# Designing a minibinder against bacterial acylphosphatase

Target, bacterial acylphosphatase: MRVARRYIISGRVQGVGFRFFTEAAAMREGIDGWVRNLPDGRVEVAAEGDADAMDRFERSVRHGPPAARVDDVDVTENVPTGATGFRTR

Starting minibinder: MTIEELLKIIKENNPELAEEIKKVVEEMKKEGKSNEELIEGALFILMEDYKEEYGGLFSSMEEMLEALMEEILGGEEELDEIVEKIYKEYFQ

Computed backbone of the complex, before any changes:
Amino acid sequence: MRVARRYIISGRVQGVGFRFFTEAAAMREGIDGWVRNLPDGRVEVAAEGDADAMDRFERSVRHGPPAARVDDVDVTENVPTGATGFRTR
Amino acid sequence: MTIEELLKIIKENNPELAEEIKKVVEEMKKEGKSNEELIEGALFILMEDYKEEYGGLFSSMEEMLEALMEEILGGEEELDEIVEKIYKEYFQ
Repeated sequence: MRVARRYIISGRVQGVGFRFFTEAAAMREGIDGWVRNLPDGRVEVAAEGDADAMDRFERSVRHGPPAARVDDVDVTENVPTGATGFRTR
Repeated sequence: MTIEELLKIIKENNPELAEEIKKVVEEMKKEGKSNEELIEGALFILMEDYKEEYGGLFSSMEEMLEALMEEILGGEEELDEIVEKIYKEYFQ
């Protein structure tokens, strides 16, 4: 089953390779969507894919790359858009 | 290899990025991160910056990382092993 989620990630998450890490995780799990830095220091991820793959992807995002400190992840359920590919915005 | 040695290598090509990475490393040290974690964190930041600036010149992530190793990291054997580990763990 395809699911879609929006993530807002707080902590030391910009300038730490987070977008690159997220792209890698999306490629590995077959997740479509995008990631971007927000002006307030948070990271926003829009993601959709198979429900099991999305669960593994979300666990990776909650952990982050070695230099990140993830303090909070706000999750919103969305309707899948049919997006293809994953990119940094 | 030590994080100080890695930062010196990065500074040779991009002193501004080296300073940014140094600030993150100082925070990681306060958190009790090991030398290995500091080096991996610094390399991840370098890889992101390199991809953002030069990624369009390469056909694959592997090709890009080979260029990064040659041009920036000087083919240091210890760093090559760490970059290969990161590639396997995160990119396959």

All structures and binding outcomes described here are computed predictions, not experimental measurements.

## Binder helices 3 and 5 beside target P66 and F20

The first design makes the change G41R in binder helix 3, and it is strongly disfavored by the calculation. Glycine here lies close to target P66 and A67, only grazing them. With arginine, the model finds no reliable way to dock the binder. Glycine has just a hydrogen for a side chain, so a reasonable inference is that a long replacement does not fit. The starting sequence remains the working design.

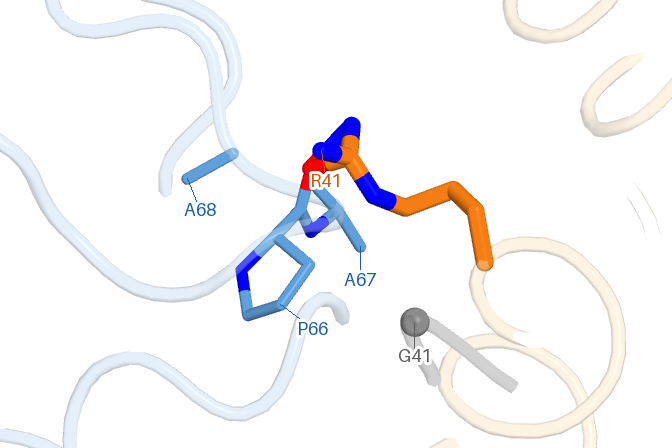
G41R beside target P66, A67 and A68, with the old side chain in gray, the new one in orange and target residues in blue. Only one of the repeated predictions is pictured each time, with dashes for its possible hydrogen bonds; a bond that most other predictions lack is treated as absent in the text.

F91Y, in binder helix 5, makes no appreciable difference to the prediction. Phenylalanine rests against F20 and A24 on a target helix. Tyrosine keeps those contacts and reaches target M27, while binder E48 gains a hydrogen bond to the backbone of target F18. The added hydroxyl appears tolerated, but the extra contacts bring no net benefit, and F91 stays.

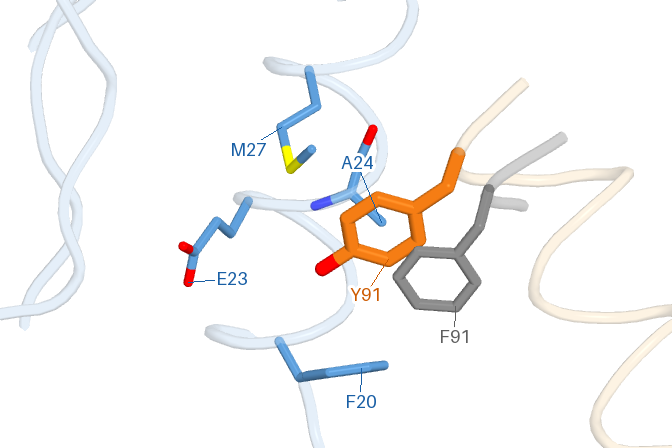
F91Y with target F20, E23, A24 and M27.

G41M comes out far behind in the prediction. Once again, the light contact with target P66 and A67 gives way to a complex that cannot be modelled with confidence. Methionine is uncharged and flexible, so arginine's charge is unlikely to be the whole explanation for the earlier result. What the two replacements share is bulk.

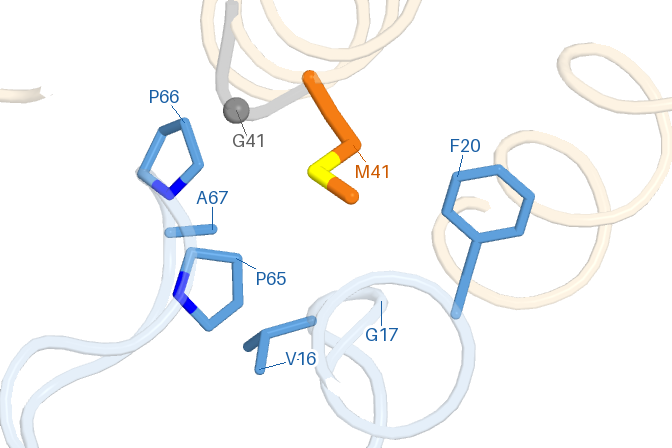
G41M among target V16, G17, F20, P65, P66 and A67.

F44Q, in helix 3, comes out level with the working design in the prediction. The phenylalanine nestles among target F20, F21, P65 and P66, whereas glutamine only skims G17, F21, P65 and P66. Binder E40 also loses touch with P66. In exchange, binder M28 meets P66, binder K33 hydrogen-bonds to its backbone, and binder Y90 reaches target A24. These gains may offset the loss of the ring. The change is not kept.

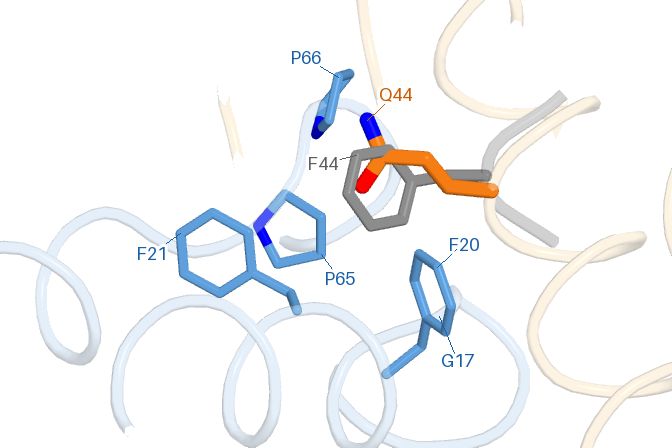
F44Q with target G17, F20, F21, P65 and P66.

## The F20 patch and the target loop around V16

M47F, also in helix 3, is expected to help binding. Both side chains lie against target F20, but phenylalanine offers that ring a broad, rigid aromatic partner, which may fit it more closely. Binder M64 now joins the contact with F20, and binder E48 adds a hydrogen bond to the backbone of target F18. That bond also appeared with F91Y, so it probably does not explain the gain alone. The F47 variant becomes the working design.

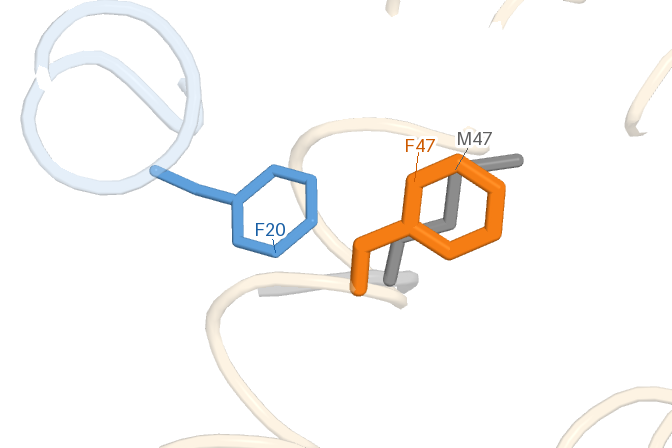
M47F next to target F20.

E27Q, in binder helix 2, is predicted to be neutral. The glutamate has only a glancing contact with target R12, and so does the glutamine. Removing a negative charge near an arginine might seem costly, but this pair forms no steady salt bridge to lose. E27 is retained.

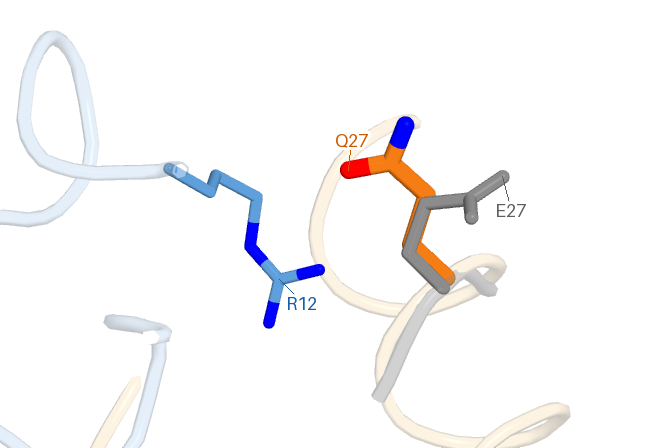
E27Q near target R12.

I45Y, in helix 3, is expected to hurt. Isoleucine makes a nonpolar contact with target V16, in a loop. Tyrosine lies against target G15 instead, and binder E40 loses its contact with target P66. The long ring seems to suit this spot less well than a compact, branched side chain, trading a valine partner for a glycine that offers little surface.

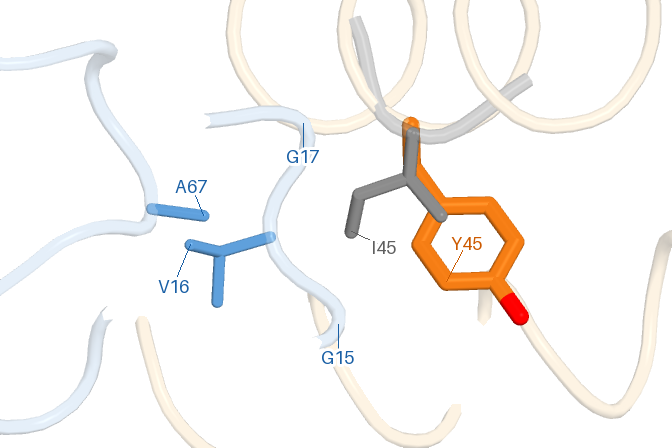
I45Y beside target G15, V16, G17 and A67.

E48D comes out behind in the prediction. From helix 3, the glutamate lies along target G17, R19 and F20, forms a salt bridge with R19, and hydrogen-bonds to the backbone of F18, R19 and F20. This is the start of a target helix, where exposed backbone NH groups welcome a negative charge. Aspartate keeps the salt bridge and the contacts with G17 and F20, but loses the backbone bonds and the close fit against R19. One methylene shorter, it probably cannot place its carboxylate deep enough.

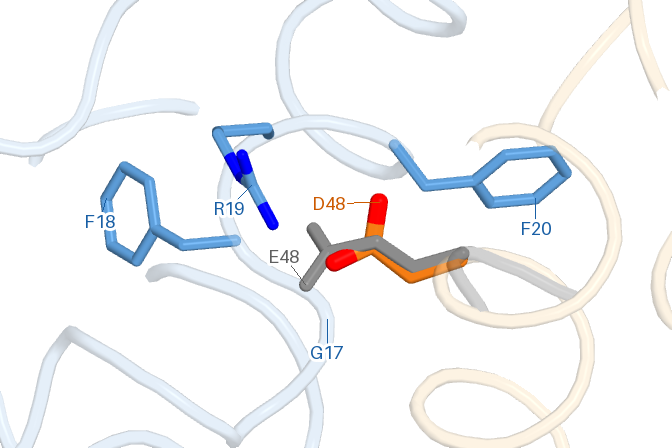
E48D with target G17, F18, R19 and F20.

V24I, in binder helix 2, leaves the prediction essentially unchanged. Valine brushes target G15, V16 and A67, while the slightly longer isoleucine makes firmer contact with V16. There is apparently room for the extra carbon but little reward for it, so the working design keeps valine.

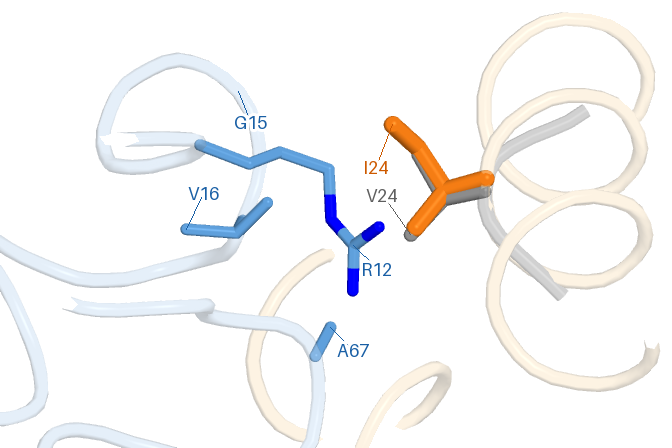
V24I near target R12, G15, V16 and A67.

G41F is expected to hurt severely. Where glycine sits lightly against target P66 and A67, phenylalanine leaves the binder without a dependable modelled position. Charged, flexible nonpolar and aromatic replacements have now all had this effect. The simplest reading is that helix 3 must approach the target loop too closely to admit a large side chain.

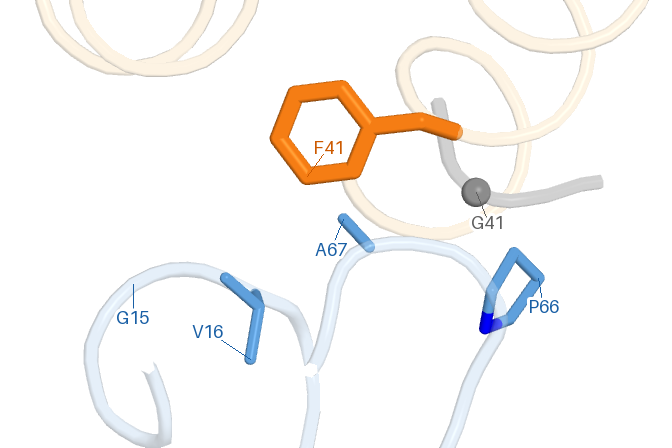
G41F among target G15, V16, P66 and A67.

## Binder helix 5 and the target helix around A24

Y90L is neither favored nor disfavored by the calculation. Tyrosine leans on target F21, whereas leucine contacts F20 and A24, and binder M64 and F91 both lose contact with F20. A backbone hydrogen bond between this position and target R28 survives, as it needs no particular binder side chain. The result looks like an even exchange of nonpolar contacts, and Y90 stays.

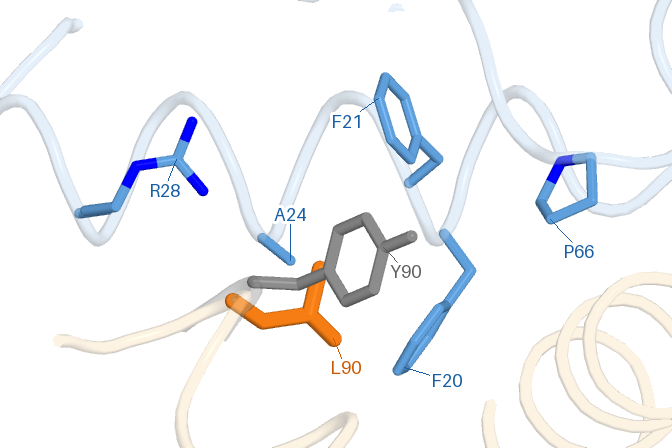
Y90L with target F20, F21, A24, R28 and P66.

E89Y, one position earlier, has no clear predicted effect. The glutamate only just reaches target R28, and tyrosine makes no lasting contact with the target. Little is given up, and the ring finds no surface to cover, so the change is dropped.

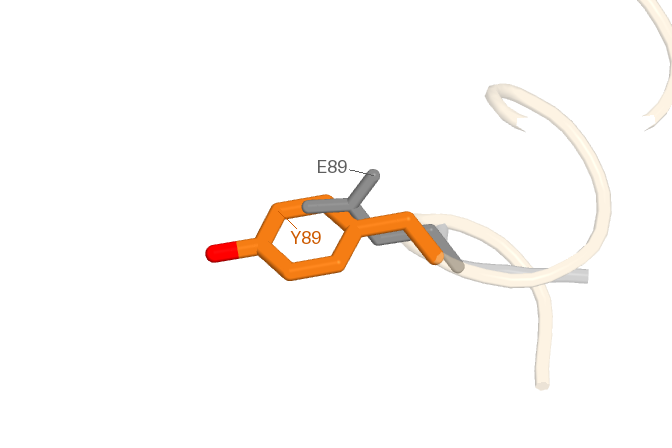
E89Y, with no target residue near enough to be drawn.

F91M comes out ahead in the prediction. In the working design, the phenylalanine touches target F20, A24 and M27, and methionine touches the same residues. The contacts therefore do not explain the gain. One possibility is that a flexible chain follows this nonpolar helix surface better than the rigid ring of phenylalanine or tyrosine. The working design now carries both M47F and F91M.

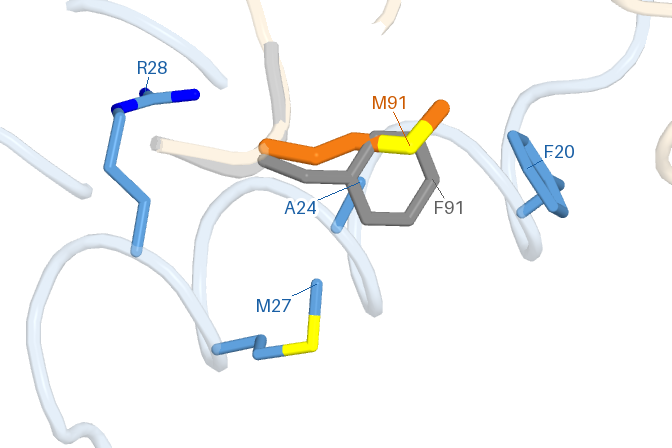
F91M against target F20, A24, M27 and R28.

E77K, farther back along helix 5, makes no real difference to predicted binding. Neither glutamate nor lysine has a steady contact with the target. Even a charge reversal can pass unnoticed away from the interface, and E77 is left in place.

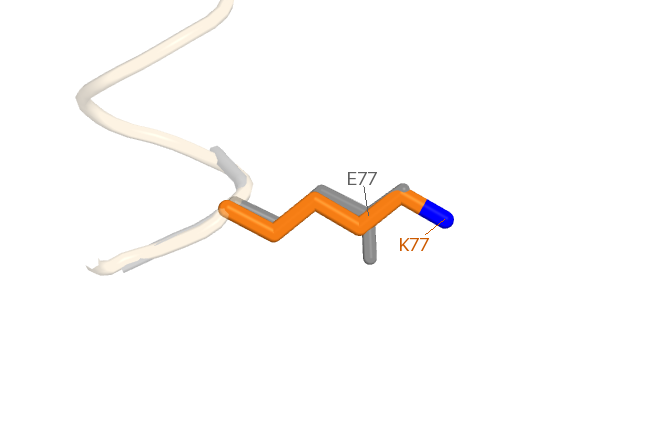
E77K, with no target residue close enough to show.

## Binder helix 3 and the rim of the interface

F47V is strongly disfavored by the calculation. Valine still touches target F20, but binder M61 loses its contact with target M27, and a new contact between binder I45 and target G15 does not compensate. With phenylalanine ahead of methionine and valine far behind phenylalanine, this position seems to need enough size to fill the space beside F20. Valine's poor helix-forming tendency may add to the cost.

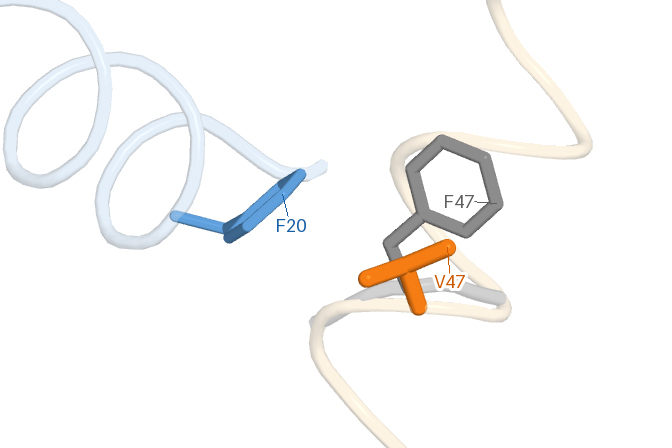
F47V next to target F20.

E48Y comes out far behind in the prediction. Tyrosine still contacts target G17 and F20 and hydrogen-bonds to R19, but the salt bridge and the bonds to the backbone of F18, R19 and F20 disappear. The disruption spreads: binder F47 leaves F20, binder K51 loses its salt bridge to target E23, and binder M61 leaves target M27. Binder E27 now meets target R12 in a salt bridge and binder F44 reaches G17, without making up the loss. Together with E48D, this suggests that the site needs both glutamate's charge and its reach.

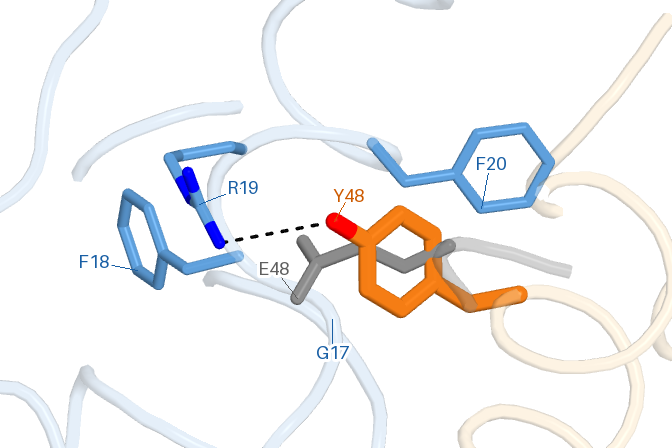
E48Y with target G17, F18, R19 and F20.

Y54K, toward the end of helix 3, comes out about even in the prediction. Neither side chain holds a contact with the target. Binder M91 loses touch with target A24, at no evident cost. Position 54 seems to contribute little to the interface, and the tyrosine remains.

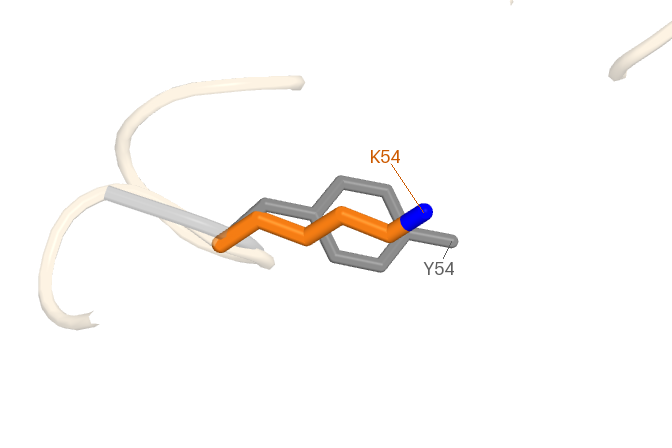
Y54K, with no target residue within drawing range.

I45V is expected neither to help nor to hurt. Valine preserves the contact that isoleucine makes with target V16. Set beside the tyrosine result, this suggests that a compact, branched side chain suits the position and that isoleucine's extra carbon is dispensable. The working design keeps I45.

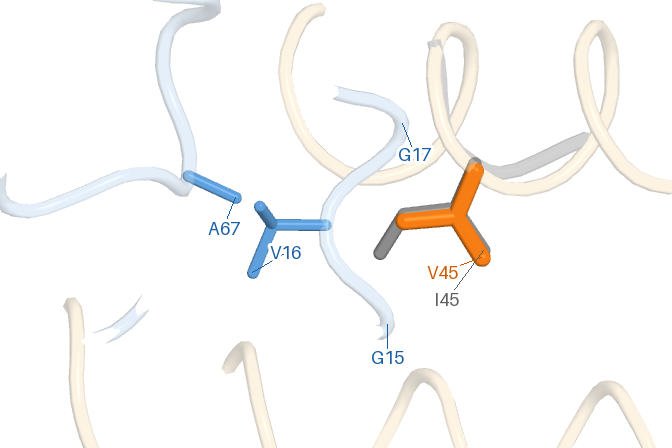
I45V beside target G15, V16, G17 and A67.

E89K, in helix 5, is neutral in the calculation. Lysine grazes target R28 just as glutamate does, and the contact is probably too slight for the reversed charge to matter. Elsewhere, binder E31 loses its salt bridge with target R69 without a noticeable penalty. The change is not adopted.

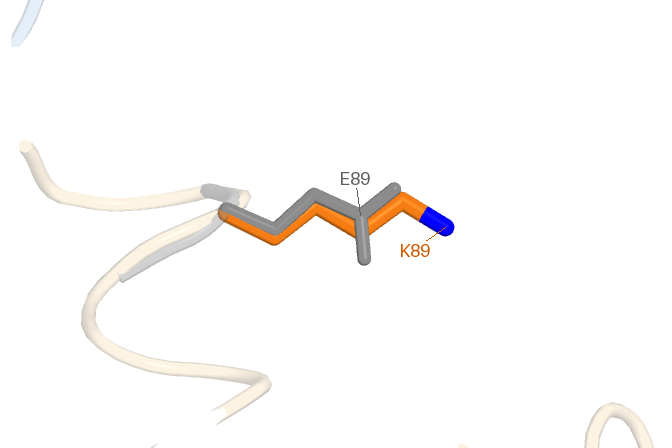
E89K, with no target residue near enough to appear.

## The complete interface

The best design overall carries M47F and F91M. It comes out far ahead of the starting sequence in the prediction, and its interface is modelled with confidence.

Final minibinder: MTIEELLKIIKENNPELAEEIKKVVEEMKKEGKSNEELIEGALFILFEDYKEEYGGLFSSMEEMLEALMEEILGGEEELDEIVEKIYKEYMQ

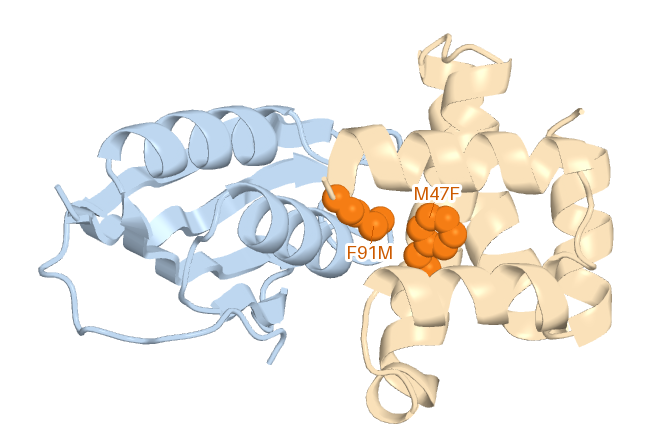
The final complex, with the target in pale blue, the binder in pale orange and the changed side chains F47 and M91 as orange spheres.

## What this target wants from a binder

The predictions favor a nonpolar cluster around target F20, supplied by binder F44, F47, M61 and M91 and the side chain of K51. Position 47 does best with a large aromatic ring, while position 91, which also covers target A24 and M27, prefers methionine to either aromatic residue tried. Position 45 suits isoleucine or valine against target V16. Positions 44 and 90 are more forgiving, accepting glutamine and leucine respectively.

The calculations also favor glutamate at binder position 48, where it can pair with target R19 and reach the backbone at the start of the target helix. Around this anchor, binder K51 pairs with target E23 and binder E31 with target R12 and R69, although neither binder position was varied. Position 41 is best left as glycine beside target P66 and A67; small replacements remain untested.

The changes to avoid, according to the predictions, are bulk at binder position 41, a large ring at 45, a small side chain at 47, and a shorter acid or an aromatic residue at 48. The changes tried at binder positions 24, 27, 54, 77 and 89, on the rim or away from the target, offer no predicted gain.